Mutating a minibinder against a STAS/SEC14 domain-containing protein

The target was a STAS/SEC14 domain-containing protein from a BD1-7 clade bacterium.

Target sequence: MLVKIDLGIADNLAYSWSGRISEDDMLRVLTDIRNATADDRKISFYQEIHSFDGIELDALVEKIRLLFDISIRHFKTIVLVTDKKWMHKLALIEDRLFQNVSIQCFSSDKKADAHAFIKAQ

Starting binder sequence: MFFLFSKATQKFVKALKDGGFSSKKQQKLIQKFASKMLKALQRAADDDDDDLFDEDELLEEMIKLIKEAQ

Predicted starting complex, target first:
Amino acid sequence: MLVKIDLGIADNLAYSWSGRISEDDMLRVLTDIRNATADDRKISFYQEIHSFDGIELDALVEKIRLLFDISIRHFKTIVLVTDKKWMHKLALIEDRLFQNVSIQCFSSDKKADAHAFIKAQ
Amino acid sequence: MFFLFSKATQKFVKALKDGGFSSKKQQKLIQKFASKMLKALQRAADDDDDDLFDEDELLEEMIKLIKEAQ
């Protein structure tokens, strides 16, 4: 299930995910990313992961296809809120790789800190 | 969705752009790489063990796919 969130900040996309990630859910988010980064604009990107029951193969295919057009340089800040250890590890790996973007992962009990962090960027 | 820019995925996209593959071949390679990524994500999610996700292993699978396609 995908729910769009409004954090009340400019140039931001925010979502809440639970359960299984479908192709349709992924396409909605990817369309929003394409629109928000048009004309070489930079955005911040916020995600909460409440549960993860897998992802459709076609959703991953569409995510990969996005990267033909969109790069890390279109993002200034990426924030993830989750209690999944493997997601924390992935966020650390990506933050180490990309010097010009801040990638931070917060546990669910630090959600207010995550909101404060992304609003300060 | 939350890890749009993984190292393995970005290297894969660059290899497809540079490799001179037909559109049909690119689509097939994208599906194969997505399947390997899905398996890695499902293993990590099933155990929630940060030692089970190995981006270097995914990079090696990407290299094999590109090599075999050339």

All structures and binding effects described here were computed by a prediction model, not measured at the bench.

Step 1 made the mutation Ala45→Thr in the binder's second helix, where the alanine lay against target Phe52 and Trp86. It was predicted to be neutral, so the starting design remained the reference, the best design so far. Threonine kept the contact with Phe52 but not with Trp86, suggesting room for a slightly larger side chain but no reward for it.

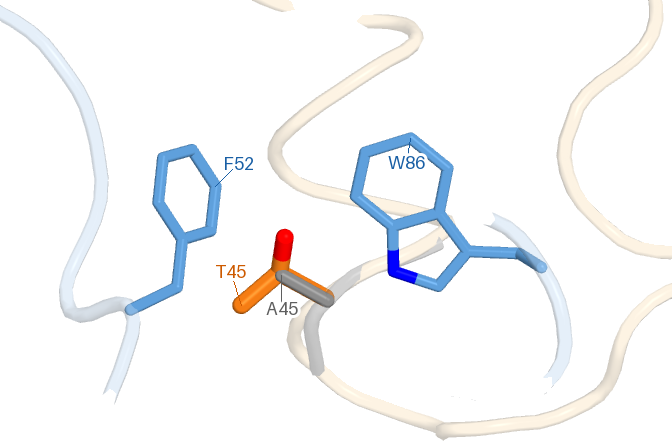
Ala45→Thr beside target Phe52 and Trp86, with the old side chain gray, the new one orange and target residues blue. In every panel, a dashed line is a polar contact in that particular model; the discussion ignores those that don't recur across predictions.

Step 2 combined Lys7→Ile, Ala34→Gly, Asp48→Leu and Glu55→Arg. On the target, Lys7 had touched Leu97, Ala34 had met Leu60 and Val61, Asp48 had contacted Lys84 and hydrogen-bonded to the Lys85 backbone, and Glu55 had grazed Ile93. The set was predicted to be strongly deleterious, leaving no reliable binding pose. Glycine may have loosened the second helix, and leucine cannot make a side-chain hydrogen bond, but neither effect was isolated.

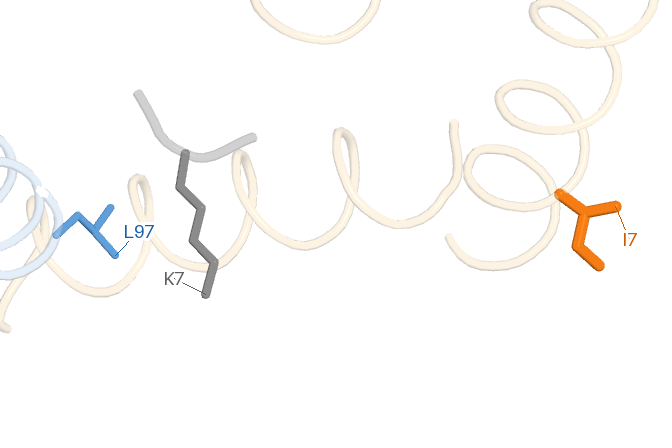
Lys7→Ile near target Leu97, overlaid on the reference pose.

Step 3 introduced Phe12→Glu, Ser35→Ala, Leu38→Ile and Ala44→Lys. Phe12 had rested on target Ile64 and Ala44 on target Trp86, while Leu38 lay against target Ile55, Leu57 and Leu60, and Ser35 brushed that same Leu57. The prediction was strongly deleterious, and the binder could not be placed with confidence. Putting charges at hydrophobic contacts was a plausible cause.

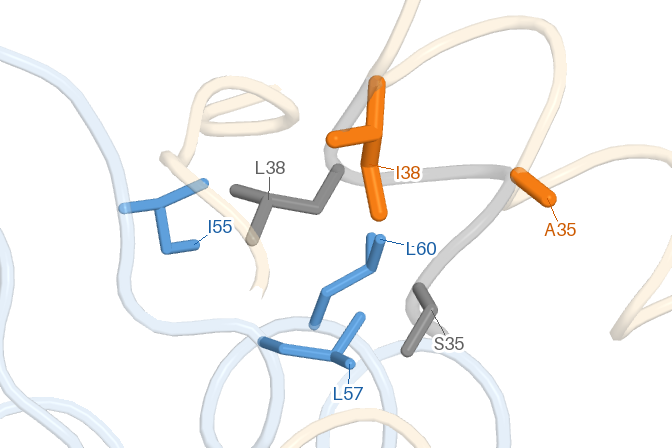
Leu38→Ile and Ser35→Ala with target Ile55, Leu57 and Leu60.

Step 4 tested Leu41→Phe, at a second-helix position touching target Leu60 and Trp86. This mutation was predicted to be deleterious. Phenylalanine reached the same partners, so the contacts did not explain the decline, although a rigid ring may fit that space less comfortably than leucine.

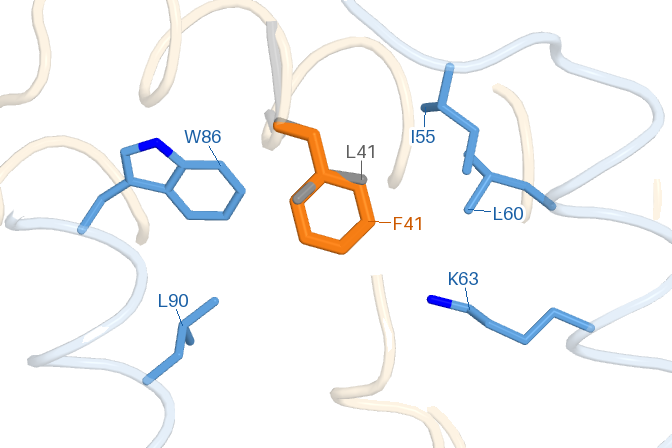
Leu41→Phe among target Ile55, Leu60, Lys63, Trp86 and Leu90.

Step 5 brought together Phe2→Ile, Phe3→Leu, Phe12→Leu and Leu16→Lys. In the binder's N-terminal loop, Phe2 had contacted target Leu80, Trp86 and Met87, and the Phe3 backbone had hydrogen-bonded to target Lys63. In the first helix, Phe12 and Leu16 had covered target Ile64 and Phe68, respectively. The combination was predicted to be strongly deleterious, with no dependable pose. Shrinking the aromatic residues and setting a charge beside Phe68 could both have weakened hydrophobic packing.

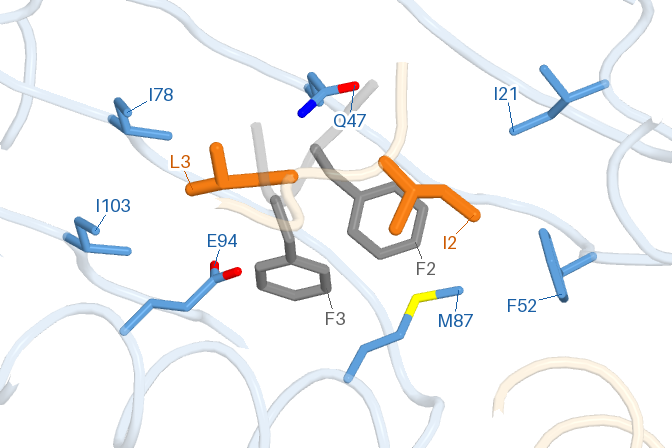
Phe2→Ile and Phe3→Leu with target Ile21, Gln47, Phe52, Ile78, Met87, Glu94 and Ile103.

Step 6 comprised Lys17→Ile, Ile30→His, Leu41→Ile and Asp48→Gln. Lys17 had leaned on target Phe68 and hydrogen-bonded to its backbone, and Ile30 had met target Val61, Ile64 and Phe68. Leu41 had touched target Leu60 and Trp86, and Asp48 target Lys84 and Lys85. A strongly deleterious effect was predicted, and the complex became uncertain. Losing the lysine's hydrogen bond or placing polar histidine on a greasy patch may have contributed.

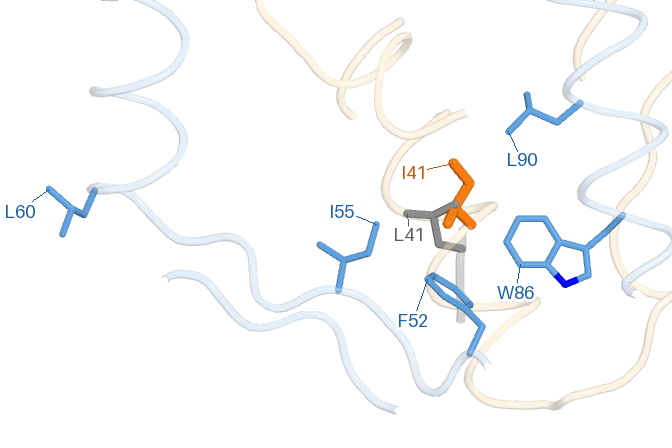
Leu41→Ile with target Phe52, Ile55, Leu60, Trp86 and Leu90.

In step 7, Val13→Leu enlarged a first-helix residue lying against target Leu67 and Phe68. The change was predicted to be neutral and was not kept. Leucine held the same partners while contacts shifted around it. The binder gained a hydrogen bond from the Phe5 backbone to target Glu94 and contacts with target Val61 and Arg65, but lost the Lys17 hydrogen bond and the packing of Thr9 and Phe12. These changes apparently cancelled out.

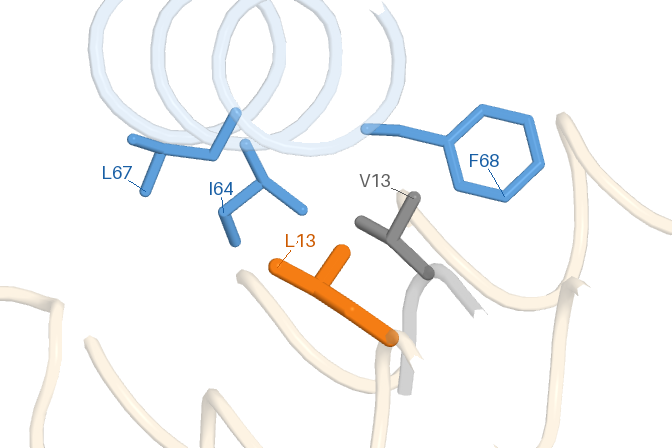
Val13→Leu beside target Ile64, Leu67 and Phe68.

Step 8 made the single mutation Phe12→Asn, replacing the ring that rested on target Ile64. It was predicted to be strongly deleterious, and no trustworthy pose remained. A small polar amide probably could not replace the ring's hydrophobic surface, whether against the target or within the binder's own fold. The sets carrying glutamate or leucine here had also removed that ring.

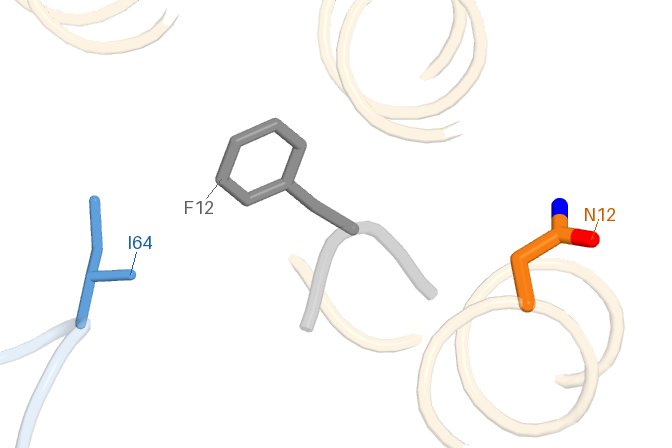
Phe12→Asn near target Ile64, overlaid on the reference pose.

Step 9 applied Met1→Arg, Phe5→Tyr, Gln31→Asn and Leu41→Met. Met1 had nestled among target Ile21, Met26, Ile49 and Phe52, its backbone bonded to target Gln47. Phe5 had sat among target Leu67, Ser71, Ile72, Phe75, Ile78 and Phe98. Gln31 had skimmed target Leu57 and Val61, and Leu41 had met target Leu60 and Trp86. Together the mutations were predicted to be strongly deleterious, with no convincing pose. Burying a charge or a hydroxyl in largely nonpolar surroundings is costly and may explain this.

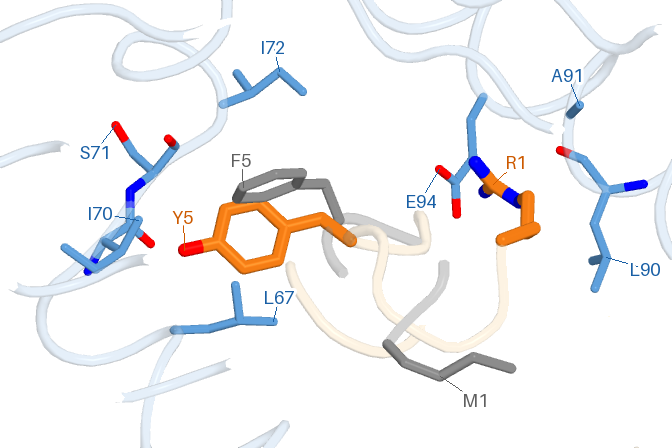
Met1→Arg and Phe5→Tyr, overlaid on the reference pose, with target Leu67, Ile70, Ser71, Ile72, Leu90, Ala91 and Glu94.

Step 10 tested Asp50→Ala in the loop after the second helix, where the aspartate had only grazed target Lys85, Trp86 and Lys89. The mutation was predicted to be beneficial, and this design became the reference. Alanine settled against target Trp86, Lys89 and Leu90, and binder Asp48 also gained contact with Trp86. Despite the nearby lysines, the aspartate had formed no salt bridge, and a small nonpolar side chain probably let the loop approach the tryptophan more closely.

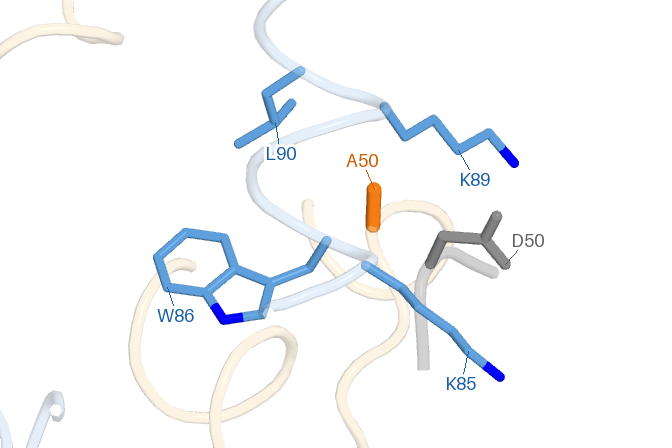
Asp50→Ala with target Lys85, Trp86, Lys89 and Leu90.

Step 11 introduced Phe3→Gly into the new reference, in which Phe3 made only glancing contact with target Glu94. The predicted effect was deleterious. Glycine skimmed target Lys63, Leu90 and Glu94. Binder Asp49 gained a salt bridge to target Lys85 and binder Leu52 reached target Leu90, but Ala45, Asp48 and Ala50 all lost their packing on target Trp86. The phenylalanine may have helped position the binder in ways its direct contacts did not reveal.

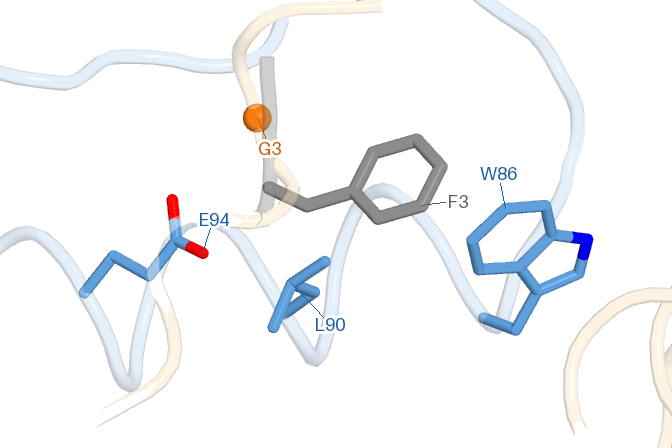
Phe3→Gly near target Trp86, Leu90 and Glu94.

Step 12 joined Met1→Tyr, Ser6→Arg, Val13→Leu and Lys17→Ile. In this reference, Met1 only brushed target Gln47 and Lys63, and Ser6 target Glu94. Val13 lay on target Leu67 and Phe68, and Lys17 bonded to the Phe68 backbone. The group was predicted to be strongly deleterious and gave no reliable pose. Val13→Leu alone had been neutral in the starting design, which pointed toward the other mutations or their combination.

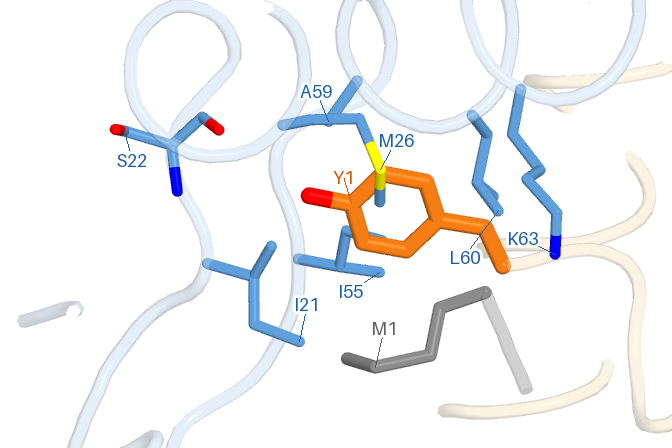
Met1→Tyr, overlaid on the reference pose, with target Ile21, Ser22, Met26, Ile55, Ala59, Leu60 and Lys63.

Step 13 made Phe3→Gln, again replacing the ring that grazed target Glu94. This was predicted to be deleterious. Glutamine touched target Leu90, its backbone hydrogen-bonded to target Lys63, and its neighbors Phe2, Leu4 and Phe5 gained contacts. However, binder Ala45 and Asp48 lost their hold on target Trp86. As with glycine, removing the ring seemed to disturb packing around that tryptophan, and gains elsewhere did not compensate.

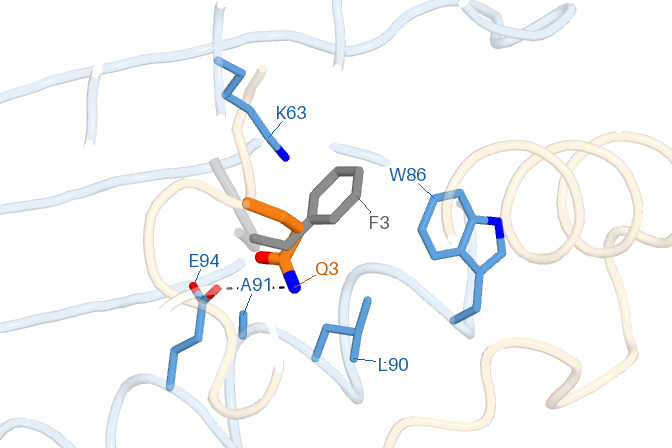
Phe3→Gln with target Lys63, Trp86, Leu90, Ala91 and Glu94.

Step 14 combined Met1→Lys, Phe3→Leu, Leu41→Phe and Asp48→Pro. Met1 had lightly touched target Gln47 and Lys63, Phe3 had grazed target Glu94, and Leu41 had met target Leu60 and Trp86. Asp48 had lain along target Lys84, Lys85 and Trp86, hydrogen-bonding to the backbone of the last two. The result was predicted to be strongly deleterious, with the binder's placement unresolved. Leu41→Phe had already been unfavorable alone, and proline could not supply the aspartate's side-chain hydrogen bonds.

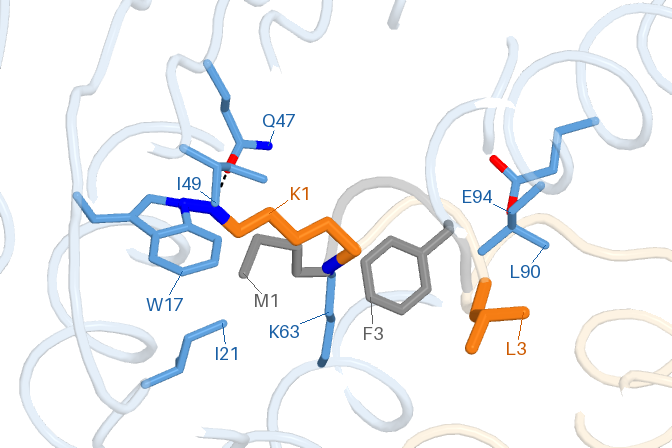
Met1→Lys and Phe3→Leu with target Trp17, Ile21, Gln47, Ile49, Lys63, Leu90 and Glu94.

Step 15 tried Leu4→Ser, Phe5→Trp, Val13→Asp and Ala34→Pro. On the target, Leu4 had skimmed Lys63 and Glu94, and Phe5 had sat among Leu67, Ile72, Phe75 and Phe98. Val13 had covered target Leu67 and Phe68, and Ala34 target Leu60 and Val61. These mutations were predicted to be strongly deleterious, and no credible pose emerged. A crowded pocket, a buried charge and a proline within a helix were all possible causes.

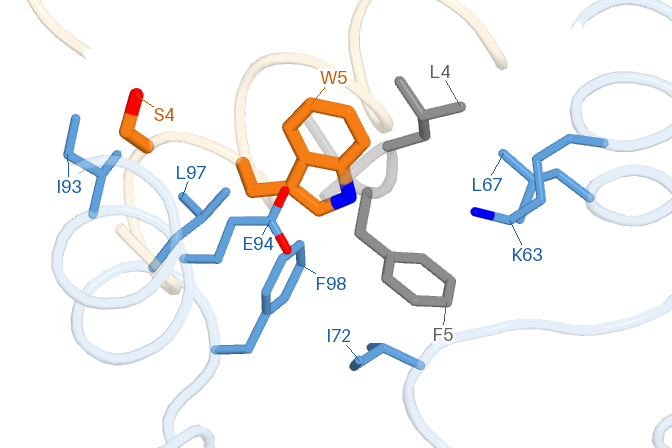
Phe5→Trp and Leu4→Ser, overlaid on the reference pose, with target Lys63, Leu67, Ile72, Ile93, Glu94, Leu97 and Phe98.

Step 16 consisted of Phe5→Tyr, Leu38→Phe, Ala44→Lys and Asp48→Leu. Phe5 had occupied the pocket by target Ile72 and Phe75, Leu38 had touched target Ile55, Leu57 and Leu60, and Ala44 and Asp48 had both met target Trp86. The outcome was predicted to be strongly deleterious, without a dependable pose. Added bulk and the loss of the aspartate's hydrogen bonds may have acted together.

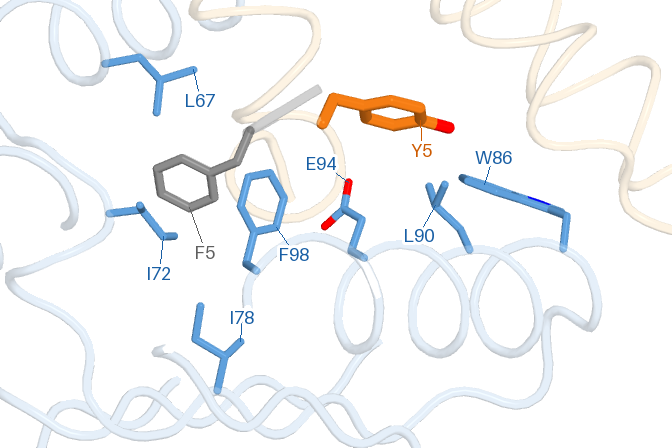
Phe5→Tyr with target Leu67, Ile72, Ile78, Trp86, Leu90, Glu94 and Phe98.

Step 17 tested Ala44→Ile, where the second helix lay against target Trp86. On its own, this mutation was predicted to be strongly deleterious. Isoleucine still touched the tryptophan, but binder Asp48 and Ala50 no longer packed against it, and Ala50 gave up target Lys89, which binder Leu52 now reached. The larger side chain probably acted as a wedge, a reading consistent with both sets that had placed lysine here.

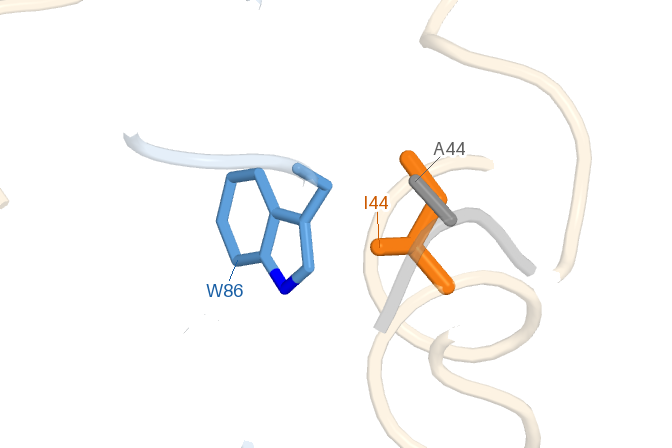
Ala44→Ile beside target Trp86.

Step 18 introduced Ser6→Leu, Thr9→Asp, Gln26→Ile and Leu38→Gln. Ser6 had grazed target Glu94, Thr9 target Ile64 and Leu67, and Gln26 target Phe68, while Leu38 had lain against target Ile55, Leu57 and Leu60. The combination was predicted to be beneficial and became the reference.

Leu6 now packed against target Leu90, and Asp9 formed a salt bridge with target Lys63 while touching Leu67. Ile26 remained marginal. Gln38 kept contact with target Leu57 and Leu60 and hydrogen-bonded to the Ile55 backbone, something the leucine, isoleucine and phenylalanine side chains could not do. Binder Leu41 also reached target Phe52 and Ile55, and Gln42 bonded to target Arg20, although Ala45 and Asp48 lost some of their hold around target Trp86. Polar groups with suitable partners probably helped, but no single mutation could be credited.

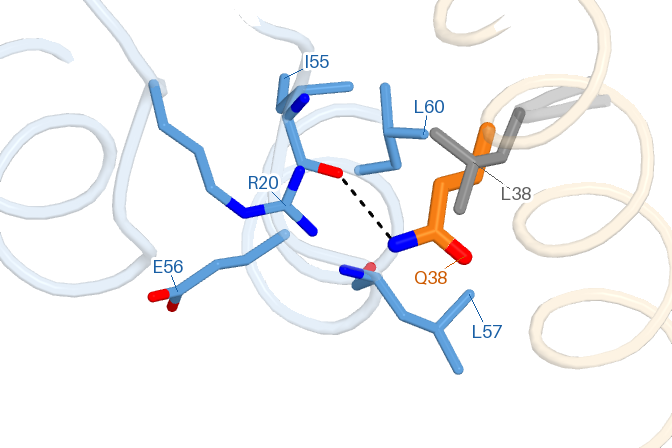
Leu38→Gln with target Arg20, Ile55, Glu56, Leu57 and Leu60.

The best design overall carried Ser6→Leu, Thr9→Asp, Gln26→Ile, Leu38→Gln and Asp50→Ala. It had a confidently modelled interface and was predicted to be a large improvement on the start.

Final binder sequence: MFFLFLKADQKFVKALKDGGFSSKKIQKLIQKFASKMQKALQRAADDDDADLFDEDELLEEMIKLIKEAQ

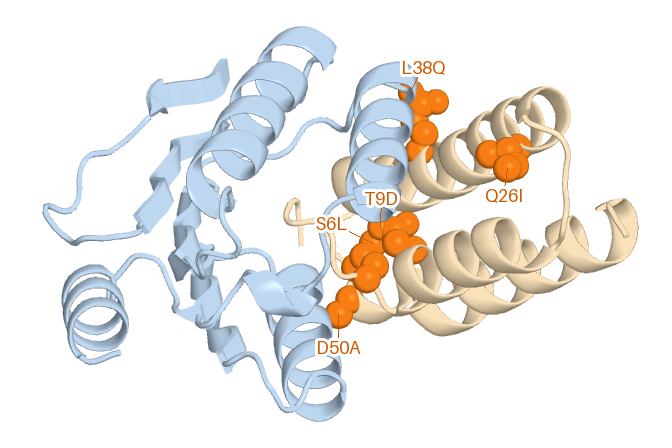
The final complex, with the target pale blue, the binder pale orange and side chains that differ from the start as orange spheres.

For this target, the predictions favored a broad hydrophobic face. The binder's N-terminal loop supplied Phe2, Phe3 and Phe5, the last in the pocket lined by target Leu67, Ile72, Phe75 and Ile78. Binder Phe12, Val13, Leu16, Ile30, Phe33, Ala34 and Met37 covered the target helix running from Leu60 to Phe68. Single mutations supported keeping phenylalanine at positions 3 and 12 and leucine at 41, while position 13 accepted valine or leucine. Around target Trp86, small side chains were preferred, with alanine at binder positions 44 and 50 and either alanine or threonine at 45.

Polar residues appeared to suit places where they had a partner: binder Asp9 with target Lys63, Lys17 with the target Phe68 backbone, Gln38 with the target Ile55 backbone and Asp48 beside target Lys84. These choices, like Leu6 against target Leu90, were tested only in combinations. The predictions argued against extra bulk at positions 41 and 44 and against losing the rings at 3 and 12. Less directly, they also disfavored unpaired charges on the hydrophobic face and glycine or proline within the second helix.